# Designing a minibinder for a DUF3000 protein

Polar surfaces are awkward to bind, because each hydrogen bond to water that a partner displaces needs a substitute. This site on the DUF3000 domain-containing protein of *Nanchangia anserum* poses that problem: its strands are rich in small and polar residues, with a few aromatic and charged ones nearby.

The target sequence: MSTLHPPQAFVEALESLRTLRLPPRVSVEEIEAPAHLAPYSAAMRFDSADSQALRPASAFLVVLHHPAYQAGWNGTMRLVAHVHAEVEPEMVADPCLGQVAWQWLHSALNRAGAGYHSAAGTSTAVHSQSFGDLRLRGEQTEIELRASWTPNTSELTPHAHAIAQLLAFLAGIADPAEALGA

The 91-residue starting binder: MTEYYTVFIMDKDGNEYLVYLTIDYDEDTGKYTASGEIKKYGSDDEDELSDALEDFLDFLEDLDDGDFDEDELEKLLDILDILGMFFFFFN

This is the structural model for those sequences.
């Protein structure tokens, strides 16, 4: 009957996010969602650029909804996250860093009680070294995590909380046990 | 200057790929050299890869031919970015 109202599932998802509470020194702002990904979308950007942050980190989270079942999502709603952080150079010596970063996402979602399925994505670590006479000149390490997953319900607050906690961990603001659990 | 890339890729079917790429830049010649390796984890019964991953594997096989320039580096980084975007939005 209604031709002008968004689907109930999308309204519920957006309303759930209004109660989001952030860890200290993590901020969030609503941003324009990327065009042409789904009939209904919303996006937000998280930042940890505080003077007490050990390393700056940022993320965005996109909510996508299509009223018709999407086989590629195994559902009607999709969450997309892009996380970027500079990390301690020692972490690049770990040949499993990409897999560990992927597991950090899963741990954050699970700790927040954010039920999900059909996760996919990439984790990229780049370590740059300049060799003058010796090692370590200009050394820098960055990680990019690009992930998507399907939430089990329209209650999205735990998912956004998980991203905020992951960001705080990567920025050195939060202890691993508090952000990611056991 | 040396850059080490470690890329972990997970698709929604549970296939896992780990890509290692090392890129060296020689300031004296202005040329890049690279080496790379990809490992697949999980099921071996997947015969088809996404087009983007197949393009990346083909490019890696050609890297052993020696030095390359900035245009070829841009192609490599574009392929890596396409792989990330492709798995984001199409898997």
């Amino acid at each position: 009957m209604s031709t002008l109202h968004p689907p109930q599932a999308f309204v519920e998802a957006l309303e759930s996010l209004r109660t989001l509470r952030l860890p200290p020194r993590v901020s969030v702002e609503e941003i324009e969602a990327p065009a042409h990904l789904a009939p209904y979308s919303a996006a937000m950007r998280f930042d940890s650029a505080d003077s007490q942050a050990l390393r700056p980190a940022s993320a965005f989270l996109v909510v996508l909804h299509h009223p018709a079942y999407q086989a590629g999502w195994n559902g009607t709603m999709r969450l997309v996250a892009h996380v970027h952080a500079e990390v301690e150079p020692e972490m690049v010596a770990d040949p499993c860093l990409g897999q560990v970063a992927w597991q950090w996402l899963h741990s954050a979602l699970n700790r927040a009680g954010a039920g999900y399925h059909s996760a996919a994505g990439t984790s990229t670590a780049v370590h740059s070294q300049s060799f003058g006479d010796l090692r370590l000149r200009g050394e820098q390490t960055e990680i990019e995590l690009r992930a998507s997953w399907t939430p089990n319900t329209s209650e999205l607050t735990p998912h956004a909380h998980a991203i905020a906690q992951l960001l705080a961990f990567l920025a050195g603001i939060a202890d691993p046990a508090e952000a990611l659990g056991a | 200057m040396t850059e080490y890339y470690t890329v972990f890729i997970m698709d929604k079917d549970g296939n896992e790929y780990l890509v290692y790429l090392t890129i060296d830049y020689d300031e004296d010649t202005g040329k890049y050299t690279a080496s790379g390796e990809i490992k697949k984890y999980g099921s071996d019964d997947e015969d088809e890869l996404s087009d983007a991953l197949e393009d990346f594997l083909d490019f890696l096989e050609d890297l052993d031919d020696g030095d390359f320039d900035e245009d070829e580096l841009e192609k490599l980084l574009d392929i890596l970015d396409i792989l990330g975007m492709f798995f984001f939005f199409f898997n």

All structures here, and all verdicts on binding, come from computation rather than experiment. Replacements always refer to the binder, and the starting design is the initial running best.

## 1. What does M10Y-style enlargement do alongside a new charge?

M10→Y + N91→E changes the binder's first strand and its last residue. Neither has known contacts, since the start cannot be placed reliably on the target. The result is a predicted loss. The variant's placement is also uncertain, so contacts offer no explanation.

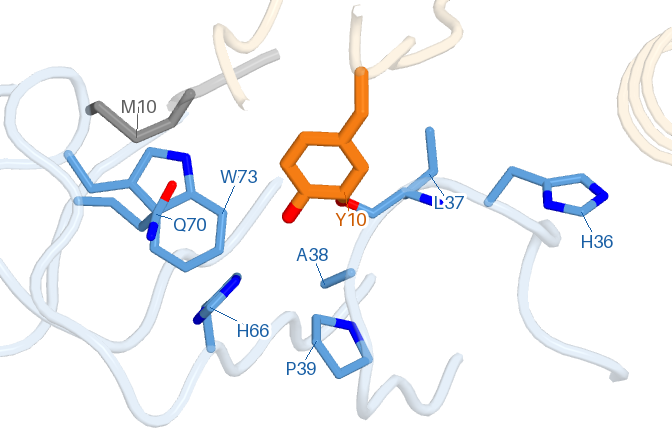
M10→Y near target L37, H66 and W73, with the old binder overlaid on the new pose (old side chain gray, new one orange, target residues blue). These views use one predicted model apiece and draw its polar contacts as dashes; the discussion ignores those that don't recur across predictions.

## 2. What if the first strand changes in three places?

T2→I + F8→Y + M10→F again replaces residues with no established contacts. This brings a large predicted gain and becomes the running best.

Binder I2, Y8 and F10 form backbone hydrogen bonds with target Q129, S123 and G121, pairing strand with strand. Y8 also rests against target G98 and Q99, and F10 against Q99 and W102. The rings plausibly steady the pairing by covering the neighboring helix, though no replacement is tested alone.

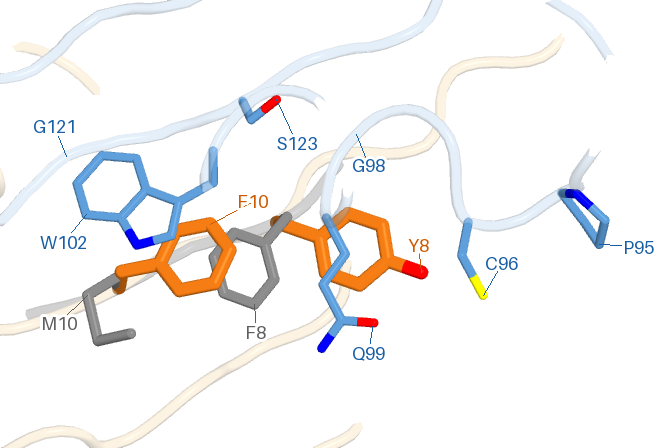
F8→Y and M10→F beside target G98, Q99, W102, G121 and S123.

## 3. Can rings replace a methionine and an aspartate?

In M1→F + D81→H, the methionine only grazes target Q129 and S130, while the aspartate, on the binder's second helix, forms a salt bridge with target R146. The pair is predicted to be harmful. F1 adds no contact and H81 merely brushes R146, so the missing charge pair is the likelier cause.

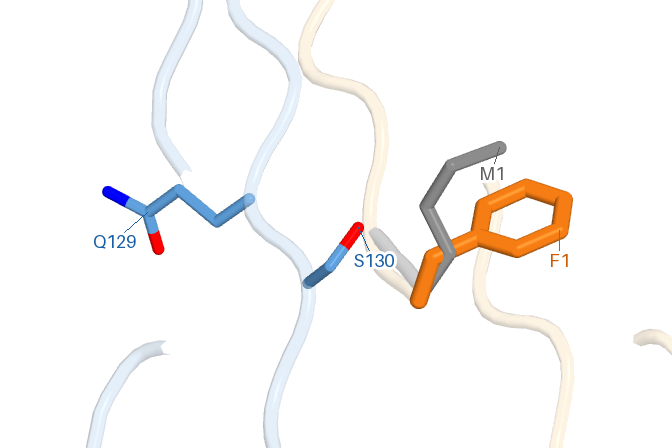
M1→F beside target Q129 and S130.

## 4. How does a more polar strand fare?

T6→N + I9→Q + E27→D alters T6, backbone-bonded to target A125, and I9, which lies against target T122. Loop residue E27 has no lasting contact. A large predicted loss follows, and the complex becomes uncertain. Threonine and isoleucine branch next to the backbone, which favors strands, so removing both may undermine the pairing.

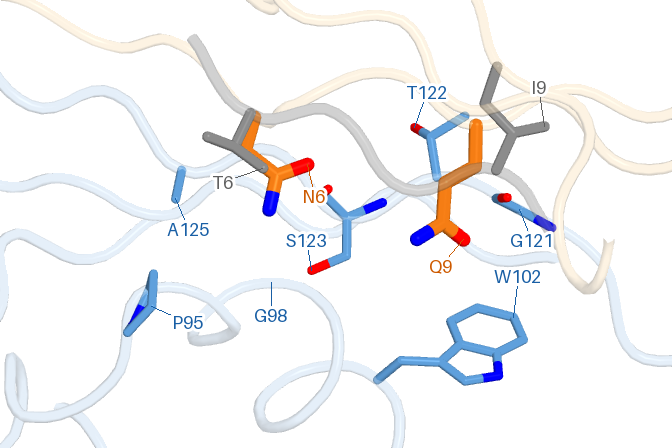
I9→Q and T6→N, overlaid on the earlier pose near target W102, T122, S123 and A125.

## 5. What happens at the strand's tip?

M1→Y + I2→S replaces the residue skimming target Q129 and S130 and the one backbone-bonded to Q129. This is predicted to hurt binding. S2 keeps the bond, and Y1 lightly touches target S128 through F131. Serine's weaker strand preference may matter, but the contacts show no clear cause.

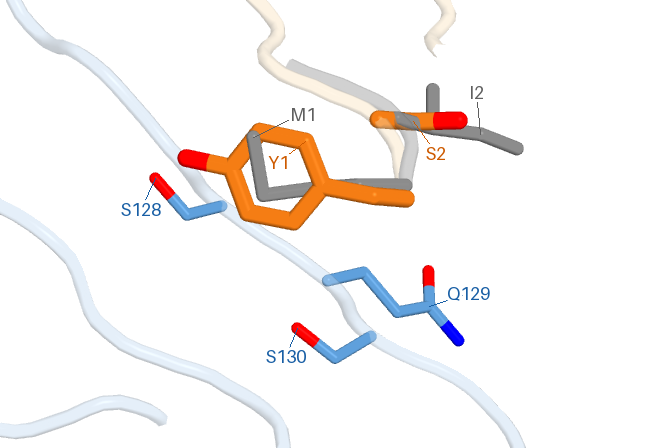
I2→S and M1→Y beside target S128, Q129 and S130.

## 6. Is there room for larger side chains?

V7→I + K12→Y + F88→Y changes three contacts. V7 meets target T124, K12 bonds to the backbone of target G72 and touches S118, and F88 lies against target V80, H82 and R146. The predicted loss is large, with no dependable placement left. Crowding or the removal of lysine's hydrogen bond could be responsible.

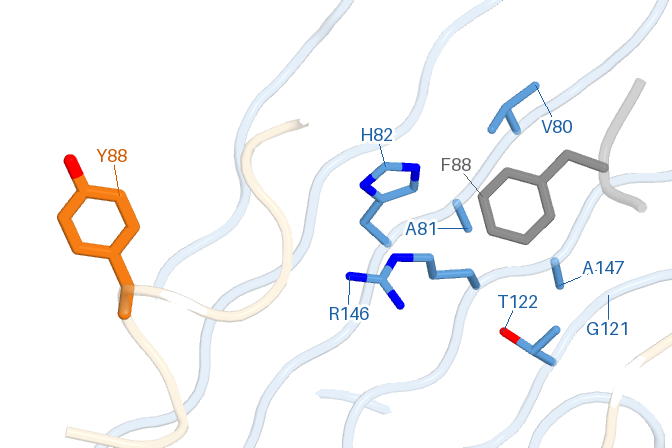
F88→Y, overlaid on the earlier pose near target V80, H82 and R146.

## 7. What about tyrosine and methionine at the helix's end?

F88→Y + F89→M repeats the tyrosine beside target V80, H82 and R146 and replaces the ring touching target L37. It is predicted to be very harmful, and the binder's position becomes unclear. Y88 is now shared by two large losses, perhaps because its hydroxyl fits poorly, but neither isolates it.

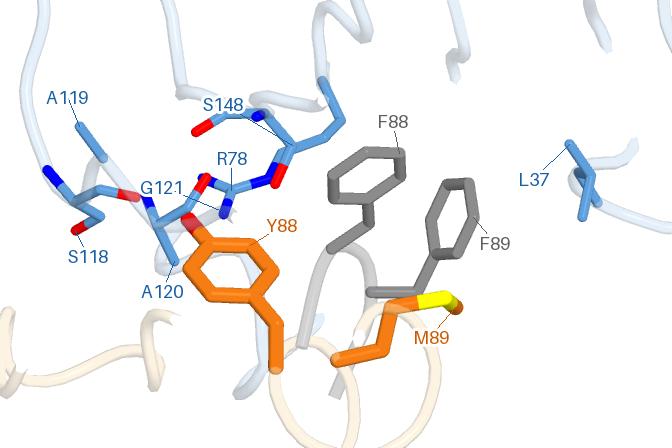
F88→Y and F89→M, overlaid on the earlier pose near target L37, R78 and S148.

## 8. Can leucine and aspartate stand in for rings?

I2→T + Y8→L + F88→D changes the residue paired with target Q129, the ring on target G98 and Q99, and the ring on target V80, H82 and R146. The outcome is a predicted loss.

T2 and L8 preserve their predecessors' contacts, while D88 finds a salt bridge with target R78 and a hydrogen bond to S148. Binder F10 loses touch with target Q99. The new polar contacts may not repay the reduced nonpolar cover.

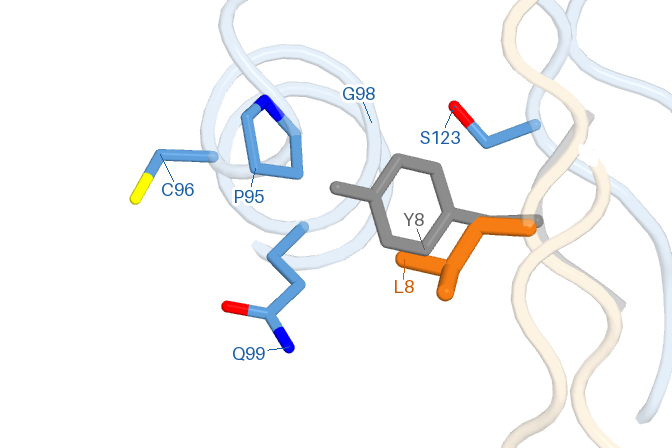
Y8→L beside target G98, Q99 and S123.

## 9. Can bulk move from helix to strand?

V7→F + D81→G + F88→L enlarges the side chain on target T124, removes the salt bridge to target R146 and shrinks the ring by target V80. Predicted binding falls sharply, and no reliable complex emerges. Glycine could loosen the helix as well as forfeit the charge, and F7 could crowd the interface.

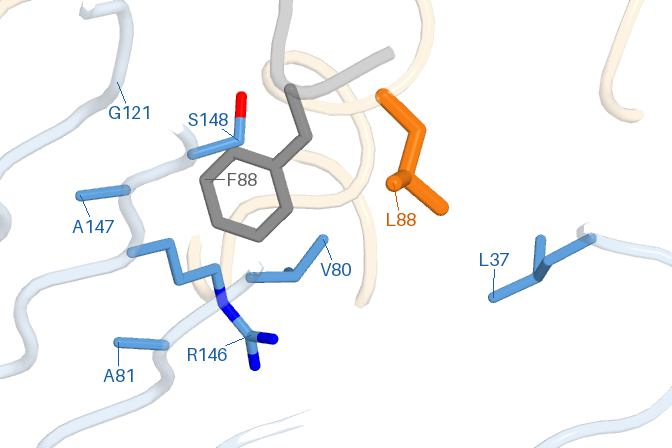
F88→L near target V80, R146 and A147.

## 10. Can two phenylalanines become more polar?

F10→Q + F89→Y alters the rings on target Q99 and W102 and on target L37. This gives a large predicted loss and an unresolved placement. Glutamine offers tryptophan less nonpolar surface than phenylalanine does, a plausible cause, though Y89 may contribute.

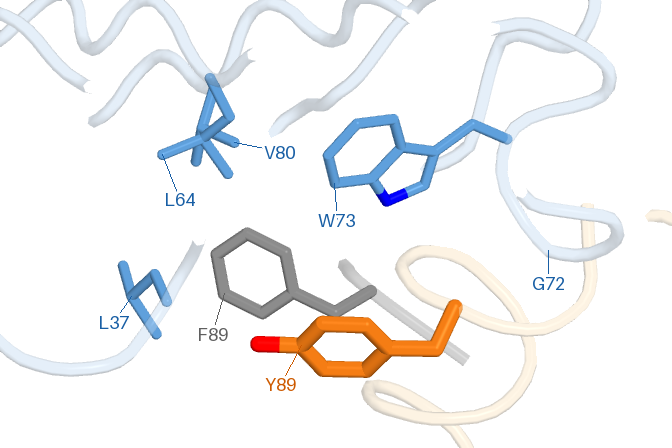
F89→Y near target L37, W73 and V80.

## 11. Do aromatics suit the strand's far end?

Y8→H + D11→F + K12→Y replaces the ring on target G98 and Q99, an aspartate grazing target A119 and A120, and the lysine bonded to target G72. The variant is predicted to be very harmful and cannot be positioned with confidence. Histidine may cover the target helix less well, and two lost charges could also matter.

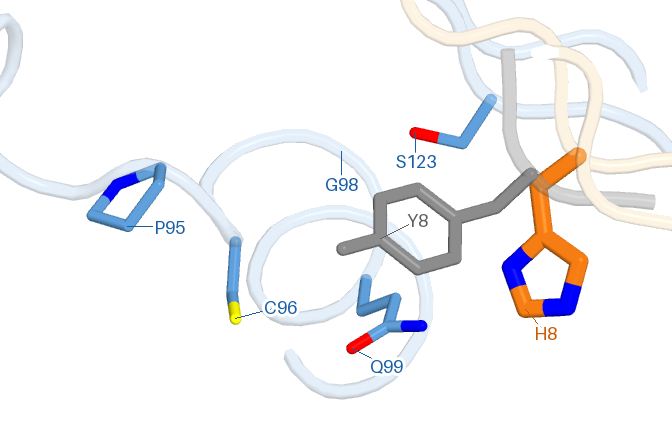
Y8→H near target G98, Q99 and S123.

## 12. Do long, flexible side chains suit the pairing?

T6→M + Y8→R changes the residues backbone-bonded to target A125 and S123, the second also touching G98 and Q99. The predicted loss is large, leaving the complex in doubt. Leucine retained the contacts at binder position 8, so arginine's charge or the loss of the branched threonine is a better suspect than the missing ring.

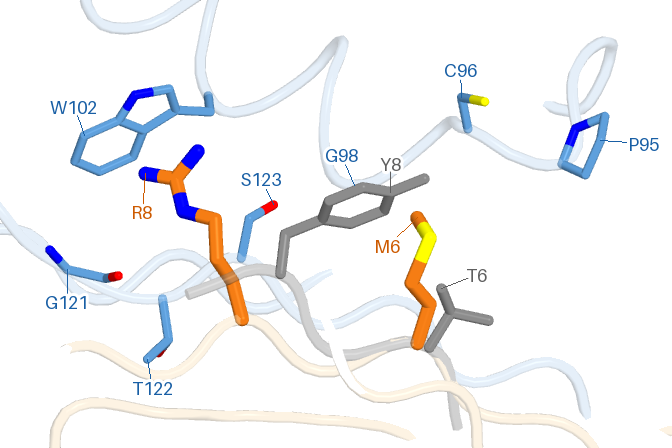
Y8→R and T6→M, overlaid on the earlier pose near target G98, W102 and S123.

## 13. What does a lysine do in place of a helix glycine?

In D24→E + G84→K, the aspartate makes no steady contact and the glycine just reaches target T122. The variant earns a predicted gain and takes over as the running best.

K84 lies along target T122 and R146, hydrogen-bonds to T124 and forms a salt bridge with E144. These contacts appear to outweigh the nearby positive charge of R146 and binder F10's lost contact with target Q99. E24 still has no steady contact, so lysine is the probable contributor.

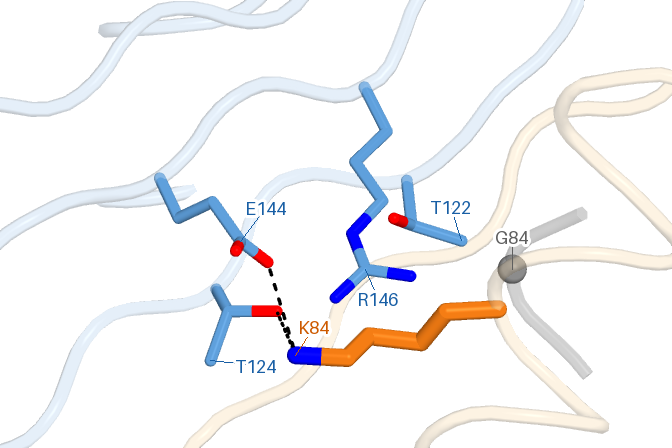
G84→K among target T122, T124, E144 and R146.

## 14. What if both rings at the helix's end shrink?

F88→V + F89→L replaces F88, now against target V80, A81, R146 and A147, and F89, against target L37. The change is predicted to be helpful and is carried forward.

V88 meets target G121, R146 and A147 and keeps a backbone hydrogen bond to S148. L89 takes up target V80, and binder K84 now also rests on target T124. Smaller nonpolar groups may let the helix settle closer, although the earlier variant containing L88 shows that shrinking is no guarantee.

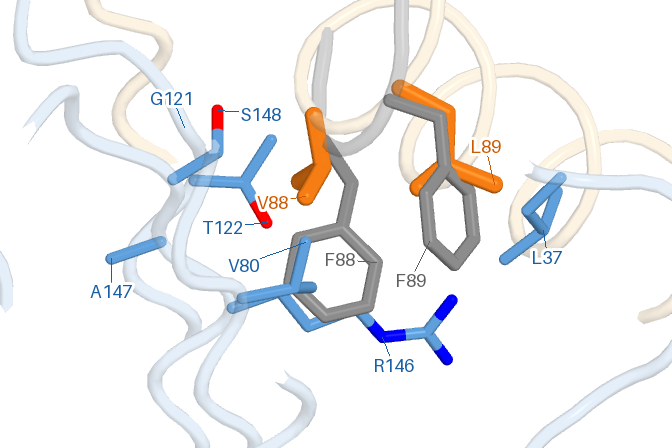
F88→V and F89→L near target V80, G121, R146 and A147.

## 15. How much do the peripheral residues matter?

K12→N + F87→K + L89→V changes K12, now just brushing target A120, F87, lightly touching target A120 through T122, and L89, on target V80. A large predicted loss results.

N12 meets target S118 and K87 stays marginal. V89 leaves V80 and only grazes target L37 and W73, while binder K84 loses its hold on target T124. The helix probably sits less well.

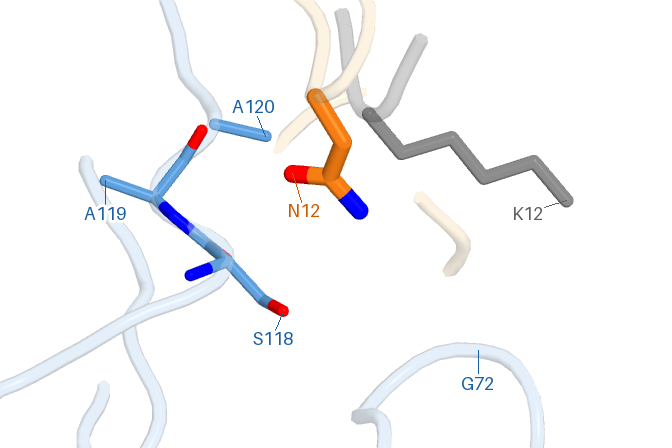
K12→N near target G72, S118, A119 and A120.

## 16. What about positions away from the interface?

G36→A + E54→Q alters the binder's third strand and first helix, neither residue having a steady target contact. The pair is predicted to be very harmful, and the placement is no longer trustworthy. Contacts do not explain this, though the added methyl might disturb the binder's own fold.

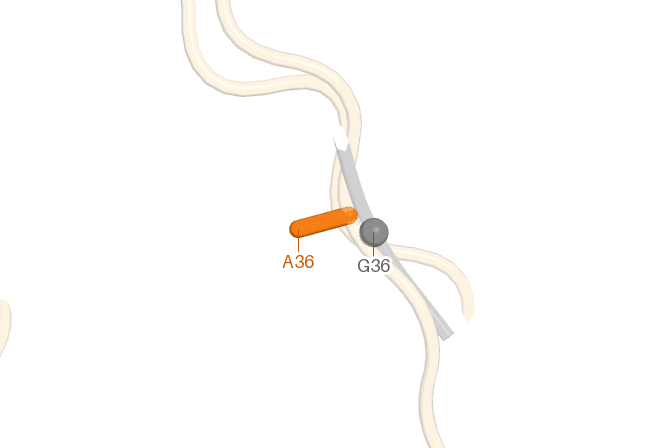
G36→A overlaid on the earlier pose, with no target residue close enough to draw.

## 17. Does rearranging charge make a difference?

E3→R + M85→E replaces a glutamate against target S128 and a methionine skimming target R146. This is predicted to be harmless but no improvement, so the running best stands. R3 keeps the S128 contact, and E85 gains a hydrogen bond to target H82 and a salt bridge with R146. The cost of shedding water may cancel their benefit.

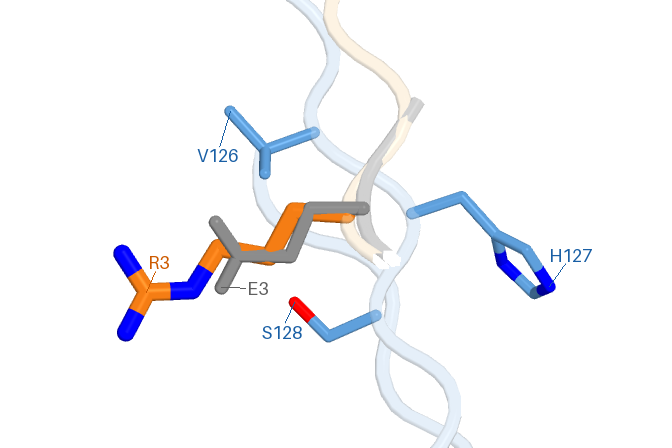
E3→R beside target V126, H127 and S128.

## What does this target want?

The overall best is variant 14, carrying T2→I + F8→Y + M10→F + D24→E + G84→K + F88→V + F89→L. It has a confidently modelled interface and a large predicted gain over the start.

Its sequence: MIEYYTVYIFDKDGNEYLVYLTIEYDEDTGKYTASGEIKKYGSDDEDELSDALEDFLDFLEDLDDGDFDEDELEKLLDILDILKMFFVLFN

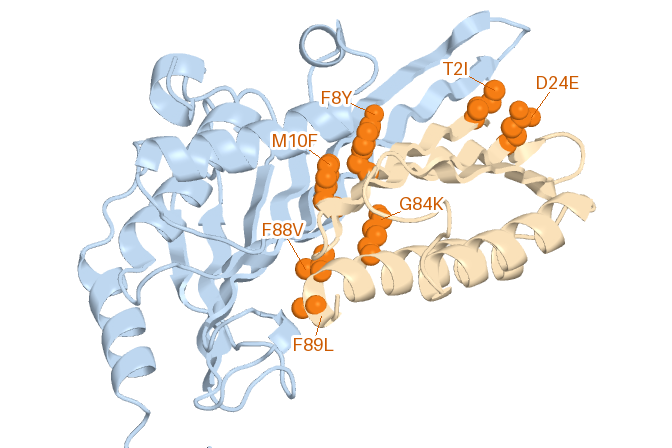
The final complex, with the target pale blue, the binder pale orange and side chains that differ from the start as orange spheres.

The predictions favor a binder strand whose positions 2, 4, 6, 8 and 10 make backbone bonds to target Q129, H127, A125, S123 and G121. They favor branched residues at 2, 6, 7 and 9, with Y8 and F10 covering target G98, Q99 and W102.

On the binder's helix, they favor an acid at 81 for target R146, a lysine at 84 for target T124 and E144, and modest nonpolar side chains at 88 and 89, with leucine at 89 reaching target V80.

Since replacements came in groups, the cautions are tentative. The predictions argue against making binder positions 8 to 10 more polar, enlarging V7, putting tyrosine at 12 or 88, removing D81, and assuming that residues away from the interface are free to change.